# Mutations of an antibody Fv against a halobacterial winged helix protein

The starting design was an antibody Fv modelled against a winged helix DNA-binding domain-containing protein from Halobacteria, sitting across target helices and an adjoining loop.

Target sequence: MVTDPREAVADLPPSAKLVFVVLENHERLTQAAIAEETLLPQRTVRYALEELREADVLHEELNIMDARQRFYSLSADEPDDDDPPVGLASESPASAR

Starting design: VH: EVQLVQSGAEVKKPGSSVKVSCKASGYTFAKYYISWVRQAPGQGLEWMGEILALLDFRYYAQKFQGRVTITADESTSTAYMELSSLRSEDTAVYYCARRDIGLGTVLDYWGQGTLVTVSS VL: NFMLTQPHSVSESPGKTVTISCTRSSGSIGDNLVQWYQQRPGSAPTTVIYRDSDRPSGVPDRFSGSIDSSSNSASLTISGLKTEDEADYYCQSIDQDAEQRVFGGGTKLTVL

In silico complex, binder last:
């Protein structure tokens, strides 16, 4: 489980590495905010997020204020995964394909 | 005490290249973009491109694609902008500016500018 | 690719209020954040507004920024004009699809 996240992304596309670095510098961001920060088109940001999800370094949560948006953060920046999940606010799996 | 100090003014002939340097101090160089913006005499600001040294991630404005190369040397905290195949309309003041990798889309610290004169 | 169009010049008397517009030619002004820069003669630009309406530390609150979706424009408003406000002003945004930053053409503010 505890692998250096930078090593996990080392072989990913440049766009995924850039999004990873942006997320290291923020608590959490929406896809639109990531696109603003990176200059990447929205579709490139979506692709980069999928790559980070596949590399198991991405954490996602629904935006309570707008459930059609998600907040993204790095898994290493979240509370200790050793704690049992609390049943109400558990991570929701991403269902978009 | 963030500072960006640029190389001195240059006079160039058409068809040649110019390489302007921008030495950064007062912050962790690799973690911020360096943007390049130029301003022709009496004209507005024009963004040329930027680099994030940490990832060697580079953007170039479409207008300059193929003529501009932006690089960085982390060991000296210095960014470079090289513009090739110079024309008289490339006469301008060239600025470097820092951009925070965070939610700041702002160019928050600017160098003093470098005048490049291209004369035939 | 879009352009940001500003009036070439504006002028107003000390103590009055001026508004400088920045109109986006295609797509929505609200899709991307707008920054405003002040440039005095012979100097590098400095930031007066970022993220549409935020002021950096040290910028007086008489500088304000806003977005108007109906005219597809951003505005910089300077109230209580002072002679030291005489400068060129540039708006700036990003073009996501072109992966570049776009500056407006600039507005020369004269305080008479």
């Amino acid at each position: 489980m505890v692998t250096d996240p930078r090593e996990a992304v080392a072989d990913l596309p440049p766009s995924a590495k850039l999004v990873f670095v942006v997320l290291e510098n923020h608590e959490r961001l929406t896809q639109a905010a990531i696109a603003e920060e990176t200059l990447l088109p929205q579709r490139t940001v979506r692709y980069a997020l999928e790559e980070l999800r596949e590399a198991d370094v991405l954490h996602e949560e629904l935006n309570i204020m707008d459930a059609r948006q998600r907040f993204y953060s790095l898994s290493a920046d979240e509370p200790d995964d050793d704690d049992p999940p609390v049943g109400l606010a558990s991570e929701s799996p991403a269902s978009a394909r | 005490e963030v500072q960006l100090v640029q190389s001195g003014a240059e006079v160039k002939k058409p068809g040649s290249s110019v390489k302007v340097s921008c030495k950064a101090s007062g912050y962790t160089f690799a973690k911020y973009y360096i943007s390049w913006v130029r301003q022709a005499p009496g004209q507005g600001l024009e963004w040329m491109g930027e680099i994030l040294a940490l990832l060697d991630f580079r953007y170039y404005a479409q207008k300059f694609q193929g003529r501009v190369t932006i690089t960085a040397d982390e060991s000296t905290s210095t960014a470079y902008m090289e513009l090739s195949s110079l024309r008289s309309e490339d006469t301008a003041v060239y600025y470097c500016a820092r951009r925070d990798i965070g939610l700041g889309t702002v160019l928050d610290y600017w160098g003093q500018g470098t005048l490049v004169t291209v004369s035939s | 690719n879009f352009m940001l169009t500003q009036p070439h010049s504006v002028s107003e008397s000390p103590g009055k209020t001026v508004t400088i517009s920045c109109t986006r030619s295609s797509g929505s002004i609200g899709d991307n954040l707008v920054q405003w820069y002040q440039q005095r003669p012979g100097s590098a630009p400095t930031t007066v507004i970022y993220r549409d309406s935020d002021r950096p530390s040290g910028v007086p609150d008489r500088f304000s920024g806003s977005i108007d979706s109906s005219s597809n424009s951003a505005s910089l408003t300077i109230s209580g004009l002072k002679t030291e406000d005489e400068a060129d002003y540039y708006c700036q945004s990003i073009d996501q699809d072109a992966e570049q930053r776009v500056f407006g053409g600039g507005t020369k503010l004269t305080v008479l």

Numbering is sequential along each chain, with binder residues marked VH or VL. VH Leu54, Leu55, Phe57 and Ile101 covered the target helix from Pro14 to Asn25. VL Asn32 and the VL Leu33 backbone hydrogen-bonded to target Glu36, while VH Tyr59, VH Arg99 and VL Gln96 bonded to the target backbone between Ala35 and Leu40. Both chains surrounded target Leu39.

All structures and effects described here were computed predictions and may not reflect real binding.

## Round 1: VH isoleucine 101 to leucine, VL isoleucine 94 to valine

Predicted binding of this variant was improved, and it became the parent sequence. VH Leu101 gave up target Val21 and Val22, kept Asn25 and gained a backbone hydrogen bond to His26. The smaller VL Val94 kept target Glu36 but lost Leu39, and VH Leu55 lost target Val21. The new bond may have outweighed the lost packing, but neither mutation was tested alone.

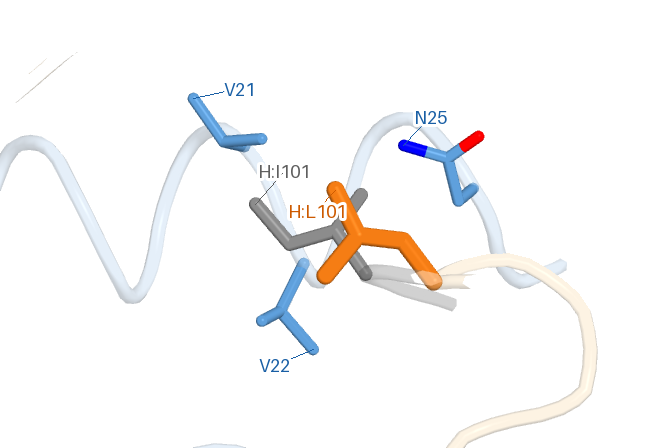
VH isoleucine 101 to leucine, overlaid on the new pose, with the old side chain gray, the new one orange and target Val21, Val22 and Asn25 blue. The close-ups each come from a single predicted structure, whose polar contacts are dashed; the discussion ignores those that don't recur across predictions.

## Round 2: VH leucine 55 to aspartate, VL asparagine 32 to methionine, VL leucine 33 to methionine

For predicted binding, these mutations were very harmful and were discarded. In the parent sequence, VH Leu55 lay against target Lys17 and Leu18, and both VL residues hydrogen-bonded to target Glu36. The variant could not be placed reliably. A charge on a largely nonpolar patch, or loss of the asparagine amide, could have been responsible.

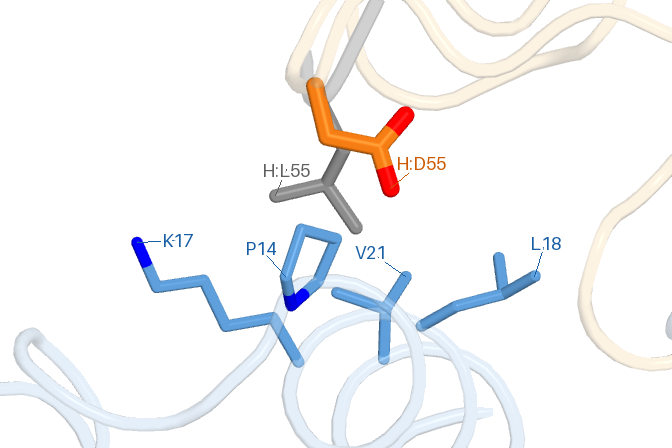
VH leucine 55 to aspartate, overlaid on the parent pose near target Pro14, Lys17, Leu18 and Val21.

## Round 3: VH arginine 99 to glycine

This mutation was predicted to make the Fv bind far worse and was rejected. VH Arg99 had hydrogen-bonded to the backbone of target Glu37. No dependable complex emerged with glycine, which presumably removed that bond and a positive charge beside an acidic surface, and may have loosened the loop.

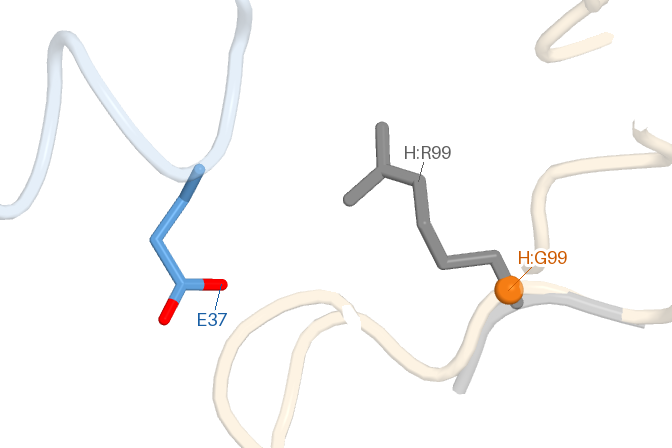
VH arginine 99 to glycine, overlaid on the parent pose beside target Glu37.

## Round 4: VL asparagine 32 to isoleucine

For this variant, binding was expected to deteriorate sharply, so the parent sequence stayed. VL Asn32 had rested against target Glu36 and hydrogen-bonded to it. The variant's position was uncertain, but isoleucine's side chain cannot donate a hydrogen bond and probably suited the carboxylate poorly.

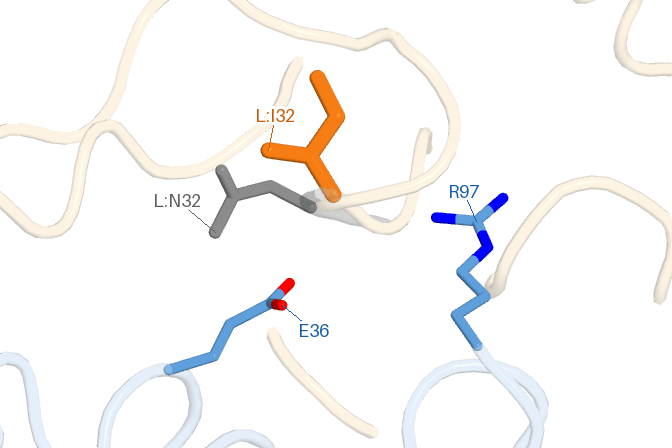
VL asparagine 32 to isoleucine, overlaid on the parent pose near target Glu36 and Arg97.

## Round 5: VH leucine 52 to tryptophan, VL leucine 33 to aspartate

This variant was dropped, with far worse predicted binding. VH Leu52 had only grazed target Leu18, whereas VL Leu33 had contacted target Glu36 and Ala94. The Fv found no convincing placement. Aspartate may have repelled target Glu36, or tryptophan may have crowded the helix.

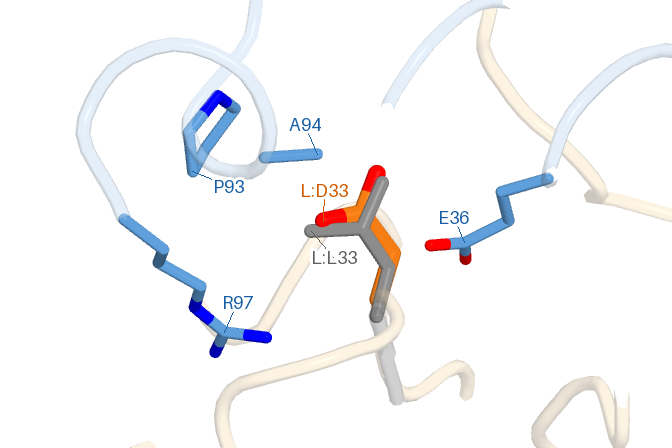
VL leucine 33 to aspartate, overlaid on the parent pose near target Glu36, Pro93, Ala94 and Arg97.

## Round 6: VL glutamate 99 to tryptophan

Modelled binding of the tryptophan variant was severely impaired, and it was set aside. VL Glu99 had leaned against target Pro41. The large indole may not have fitted beside this loop, although there was no trustworthy structure to confirm that.

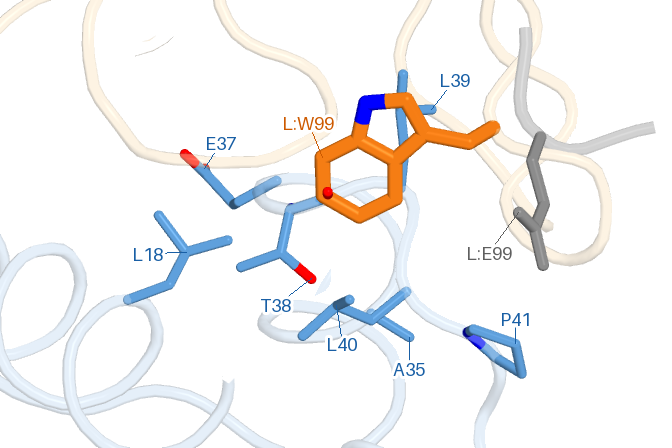
VL glutamate 99 to tryptophan, overlaid on the parent pose near target Leu39, Leu40 and Pro41.

## Round 7: VL leucine 33 to tyrosine, VL glutamate 99 to alanine

For computed binding, this pair was harmful and was not kept. VL Tyr33 preserved the backbone hydrogen bond and packing with target Glu36. VL Ala99 lost target Pro41 and only brushed Leu39, and the Fv shifted. The lost proline contact was a plausible cause, though the bulkier tyrosine may have contributed.

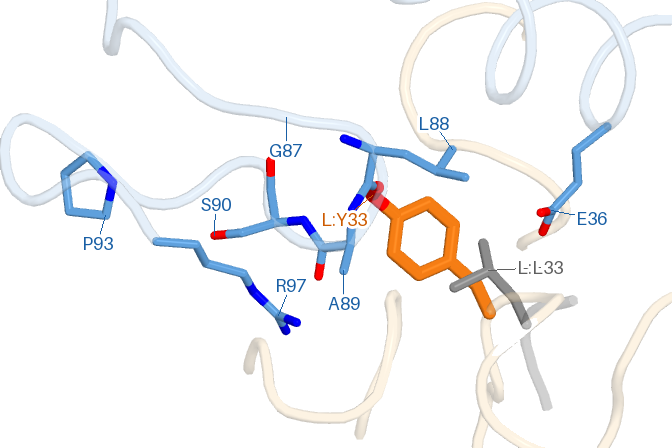
VL leucine 33 to tyrosine, with target residues including Glu36, Pro93 and Arg97.

## Round 8: VH leucine 101 to lysine

Lysine was predicted to make the Fv bind much worse, so leucine remained. VH Leu101 had touched target Asn25 and bonded through its backbone to His26. The variant's contacts could not be established. Since both isoleucine and leucine had been accommodated, a charge near target Val21 and Val22 was possibly unfavorable.

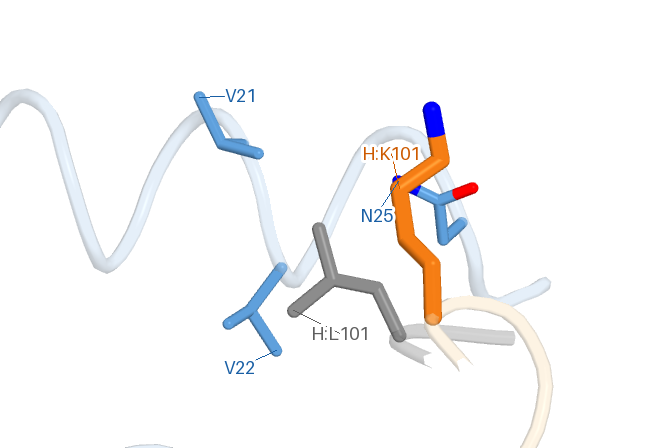
VH leucine 101 to lysine, overlaid on the parent pose near target Val21, Val22 and Asn25.

## Round 9: VH glycine 102 to phenylalanine, VH glycine 104 to phenylalanine, VL aspartate 31 to serine

For this variant, binding was expected to deteriorate greatly, and it was discarded. The VH glycines had made marginal contact with target Asn25, His26 and Glu37, as had VL Asp31 with target Glu36. No reliable arrangement was obtained. Such light contacts did not explain the loss, but the rings may have crowded or reshaped the VH loop.

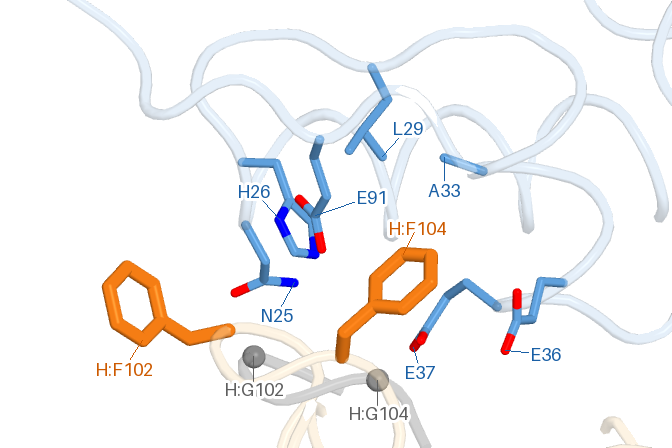
VH glycines 102 and 104 to phenylalanine, with target residues including Asn25, His26, Glu36 and Glu37.

## Round 10: VL glutamine 96 to asparagine

This variant was kept as the new parent sequence, with better predicted binding. VL Gln96 had contacted target Ala35 and hydrogen-bonded to the backbone of Ala35 and Leu40. VL Asn96 retained these interactions, adding a bond to the target Leu39 backbone and packing against Leu40. The shorter amide apparently fitted the loop more closely.

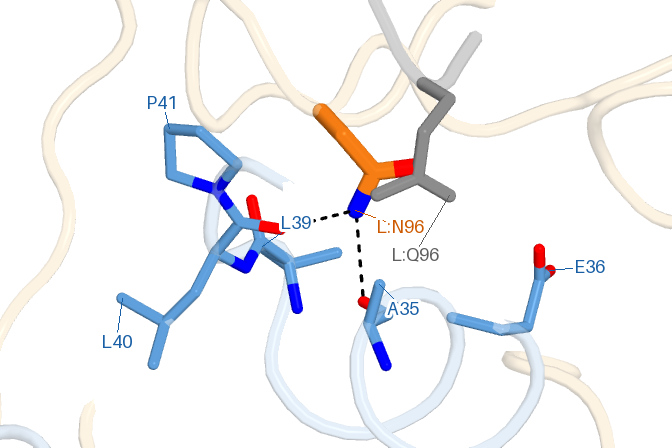
VL glutamine 96 to asparagine, with target Ala35, Glu36, Leu39, Leu40 and Pro41.

## Round 11: VL valine 94 to tyrosine, VL aspartate 95 to isoleucine, VL glutamate 99 to tyrosine

Predicted binding of this variant was heavily impaired, and the parent sequence stood. VL Val94 had by now regained target Leu39 alongside Glu36, VL Glu99 had met target Pro41, and VL Asp95 had lacked a consistent target contact. The variant's placement was unresolved. Aromatic crowding would agree with round 6, but the mutations were not separated.

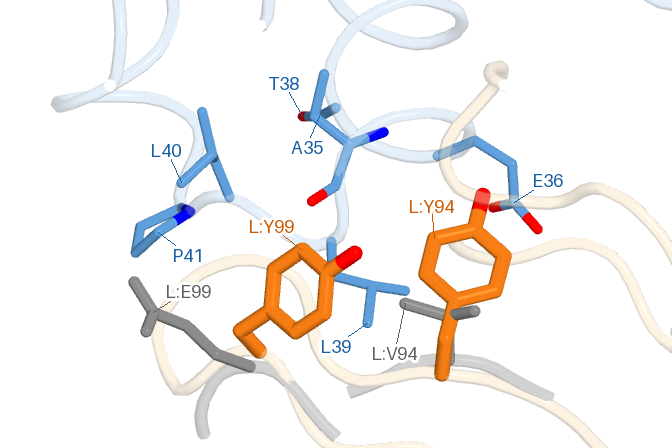
VL glutamate 99 and valine 94 to tyrosine, overlaid on the parent pose near target Glu36, Leu39 and Pro41.

## Round 12: VH phenylalanine 57 to tyrosine, VL asparagine 96 to valine

For modelled binding, this pair was very harmful and was rejected. VH Phe57 had covered target Pro14 and Leu18, and VL Asn96 had bonded to the target backbone. No credible complex resulted. Valine's lack of an amide was a likely cause, although the added tyrosine hydroxyl could also have mattered.

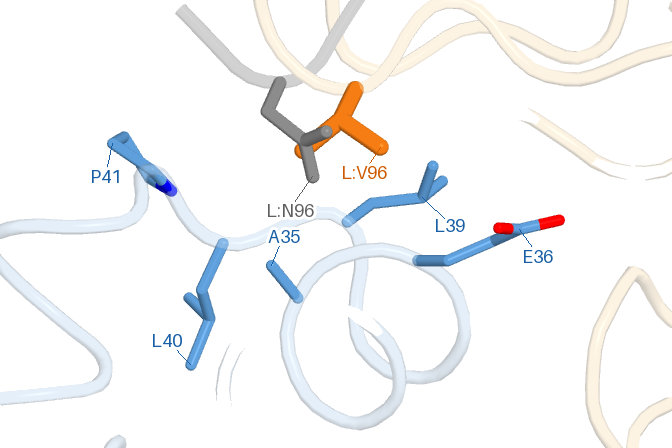
VL asparagine 96 to valine, with target Ala35, Glu36, Leu39, Leu40 and Pro41.

## Round 13: VL aspartate 97 to glutamate, VL glutamate 99 to methionine

These mutations were predicted to leave binding about the same and were not adopted. VL Asp97 had scarcely reached target Pro41 and Arg43, whereas the longer glutamate formed a salt bridge with Arg43. VL Met99 maintained contact with target Pro41, suggesting that charge was dispensable there. VH Arg99 lost a salt bridge to target Glu37, perhaps offsetting the gain.

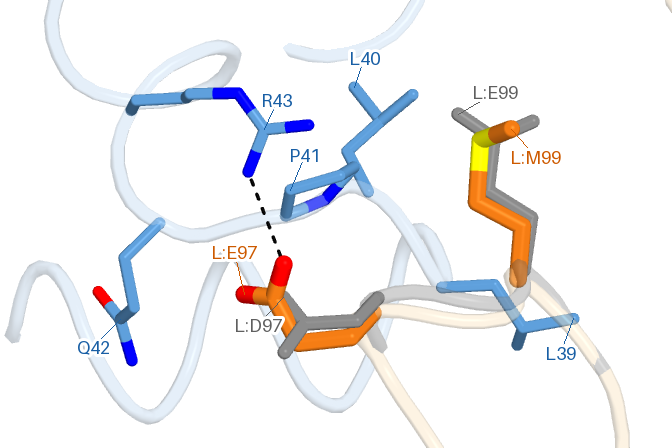
VL glutamate 99 to methionine and aspartate 97 to glutamate, with target Leu39 through Arg43.

## Round 14: VH tyrosine 33 to phenylalanine, VL valine 94 to isoleucine, VL aspartate 97 to glutamate

For this variant, binding was expected to improve, and it became the parent sequence. VH Tyr33 had skimmed target Leu18, Glu37 and Thr38, while phenylalanine, lacking the hydroxyl, settled against Leu18. The restored VL Ile94 contacted target Glu36 and Leu39, as valine had. VL Glu97 again paired with target Arg43, and VH Arg99 again lost its salt bridge. Better nonpolar packing may have distinguished this from round 13, but no single mutation could be credited.

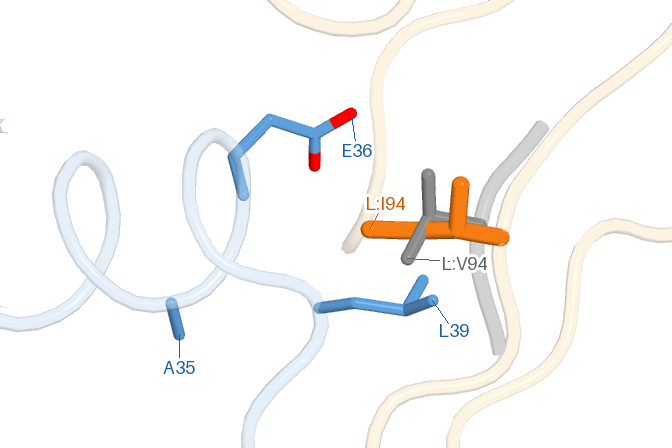
VL valine 94 to isoleucine, with target Ala35, Glu36 and Leu39.

## Round 15: VL glutamine 100 to arginine

This variant brought no clear gain or loss in predicted binding and was not retained. Both side chains made only glancing contact with target Leu39, consistent with a peripheral position.

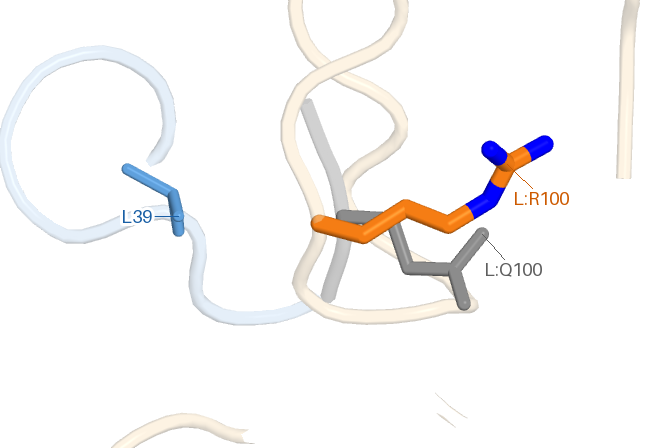
VL glutamine 100 to arginine, beside target Leu39.

## The resulting design and what the predictions favored

The round 14 variant was the best overall, with far better predicted binding than the starting design. It carried VH tyrosine 33 to phenylalanine, VH isoleucine 101 to leucine, VL glutamine 96 to asparagine and VL aspartate 97 to glutamate.

Final design: VH: EVQLVQSGAEVKKPGSSVKVSCKASGYTFAKYFISWVRQAPGQGLEWMGEILALLDFRYYAQKFQGRVTITADESTSTAYMELSSLRSEDTAVYYCARRDLGLGTVLDYWGQGTLVTVSS VL: NFMLTQPHSVSESPGKTVTISCTRSSGSIGDNLVQWYQQRPGSAPTTVIYRDSDRPSGVPDRFSGSIDSSSNSASLTISGLKTEDEADYYCQSIDNEAEQRVFGGGTKLTVL

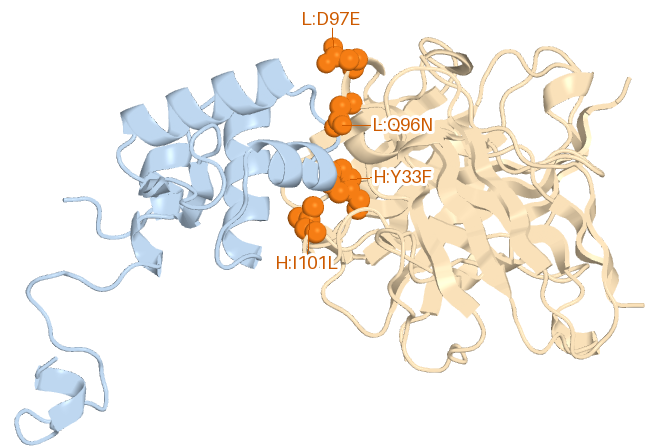
The final complex, with the target pale blue, the binder pale orange and side chains that differ from the start as orange spheres.

The predictions favored nonpolar cover over target Pro14, Leu18 and Val21, supplied by VH Phe33, Leu54, Leu55 and Phe57. Target Leu39 was enclosed by the aromatic VH Trp47 and Tyr59 and the aliphatic VL Ile94.

Around target Glu36 and Glu37, they favored hydrogen-bond donors and positive charge: VL Asn32, the VL Leu33 backbone, VH Arg99 and VL Arg51, which formed a salt bridge with target Glu37 in the final complex. The adjoining loop backbone was best matched by a short amide at VL 96, the only improvement isolated by a single mutation. A flexible, unbranched side chain at VL 99 suited target Pro41, and glutamate at VL 97 reached target Arg43, though its separate benefit was not established.

The clearest choices to avoid were glycine at VH 99, lysine at VH 101, isoleucine at VL 32 and tryptophan at VL 99. Combined mutations also argued, less certainly, against aspartate at VH 55 or VL 33, valine at VL 96, and aromatic rings at VH 102, VH 104 or VL 94.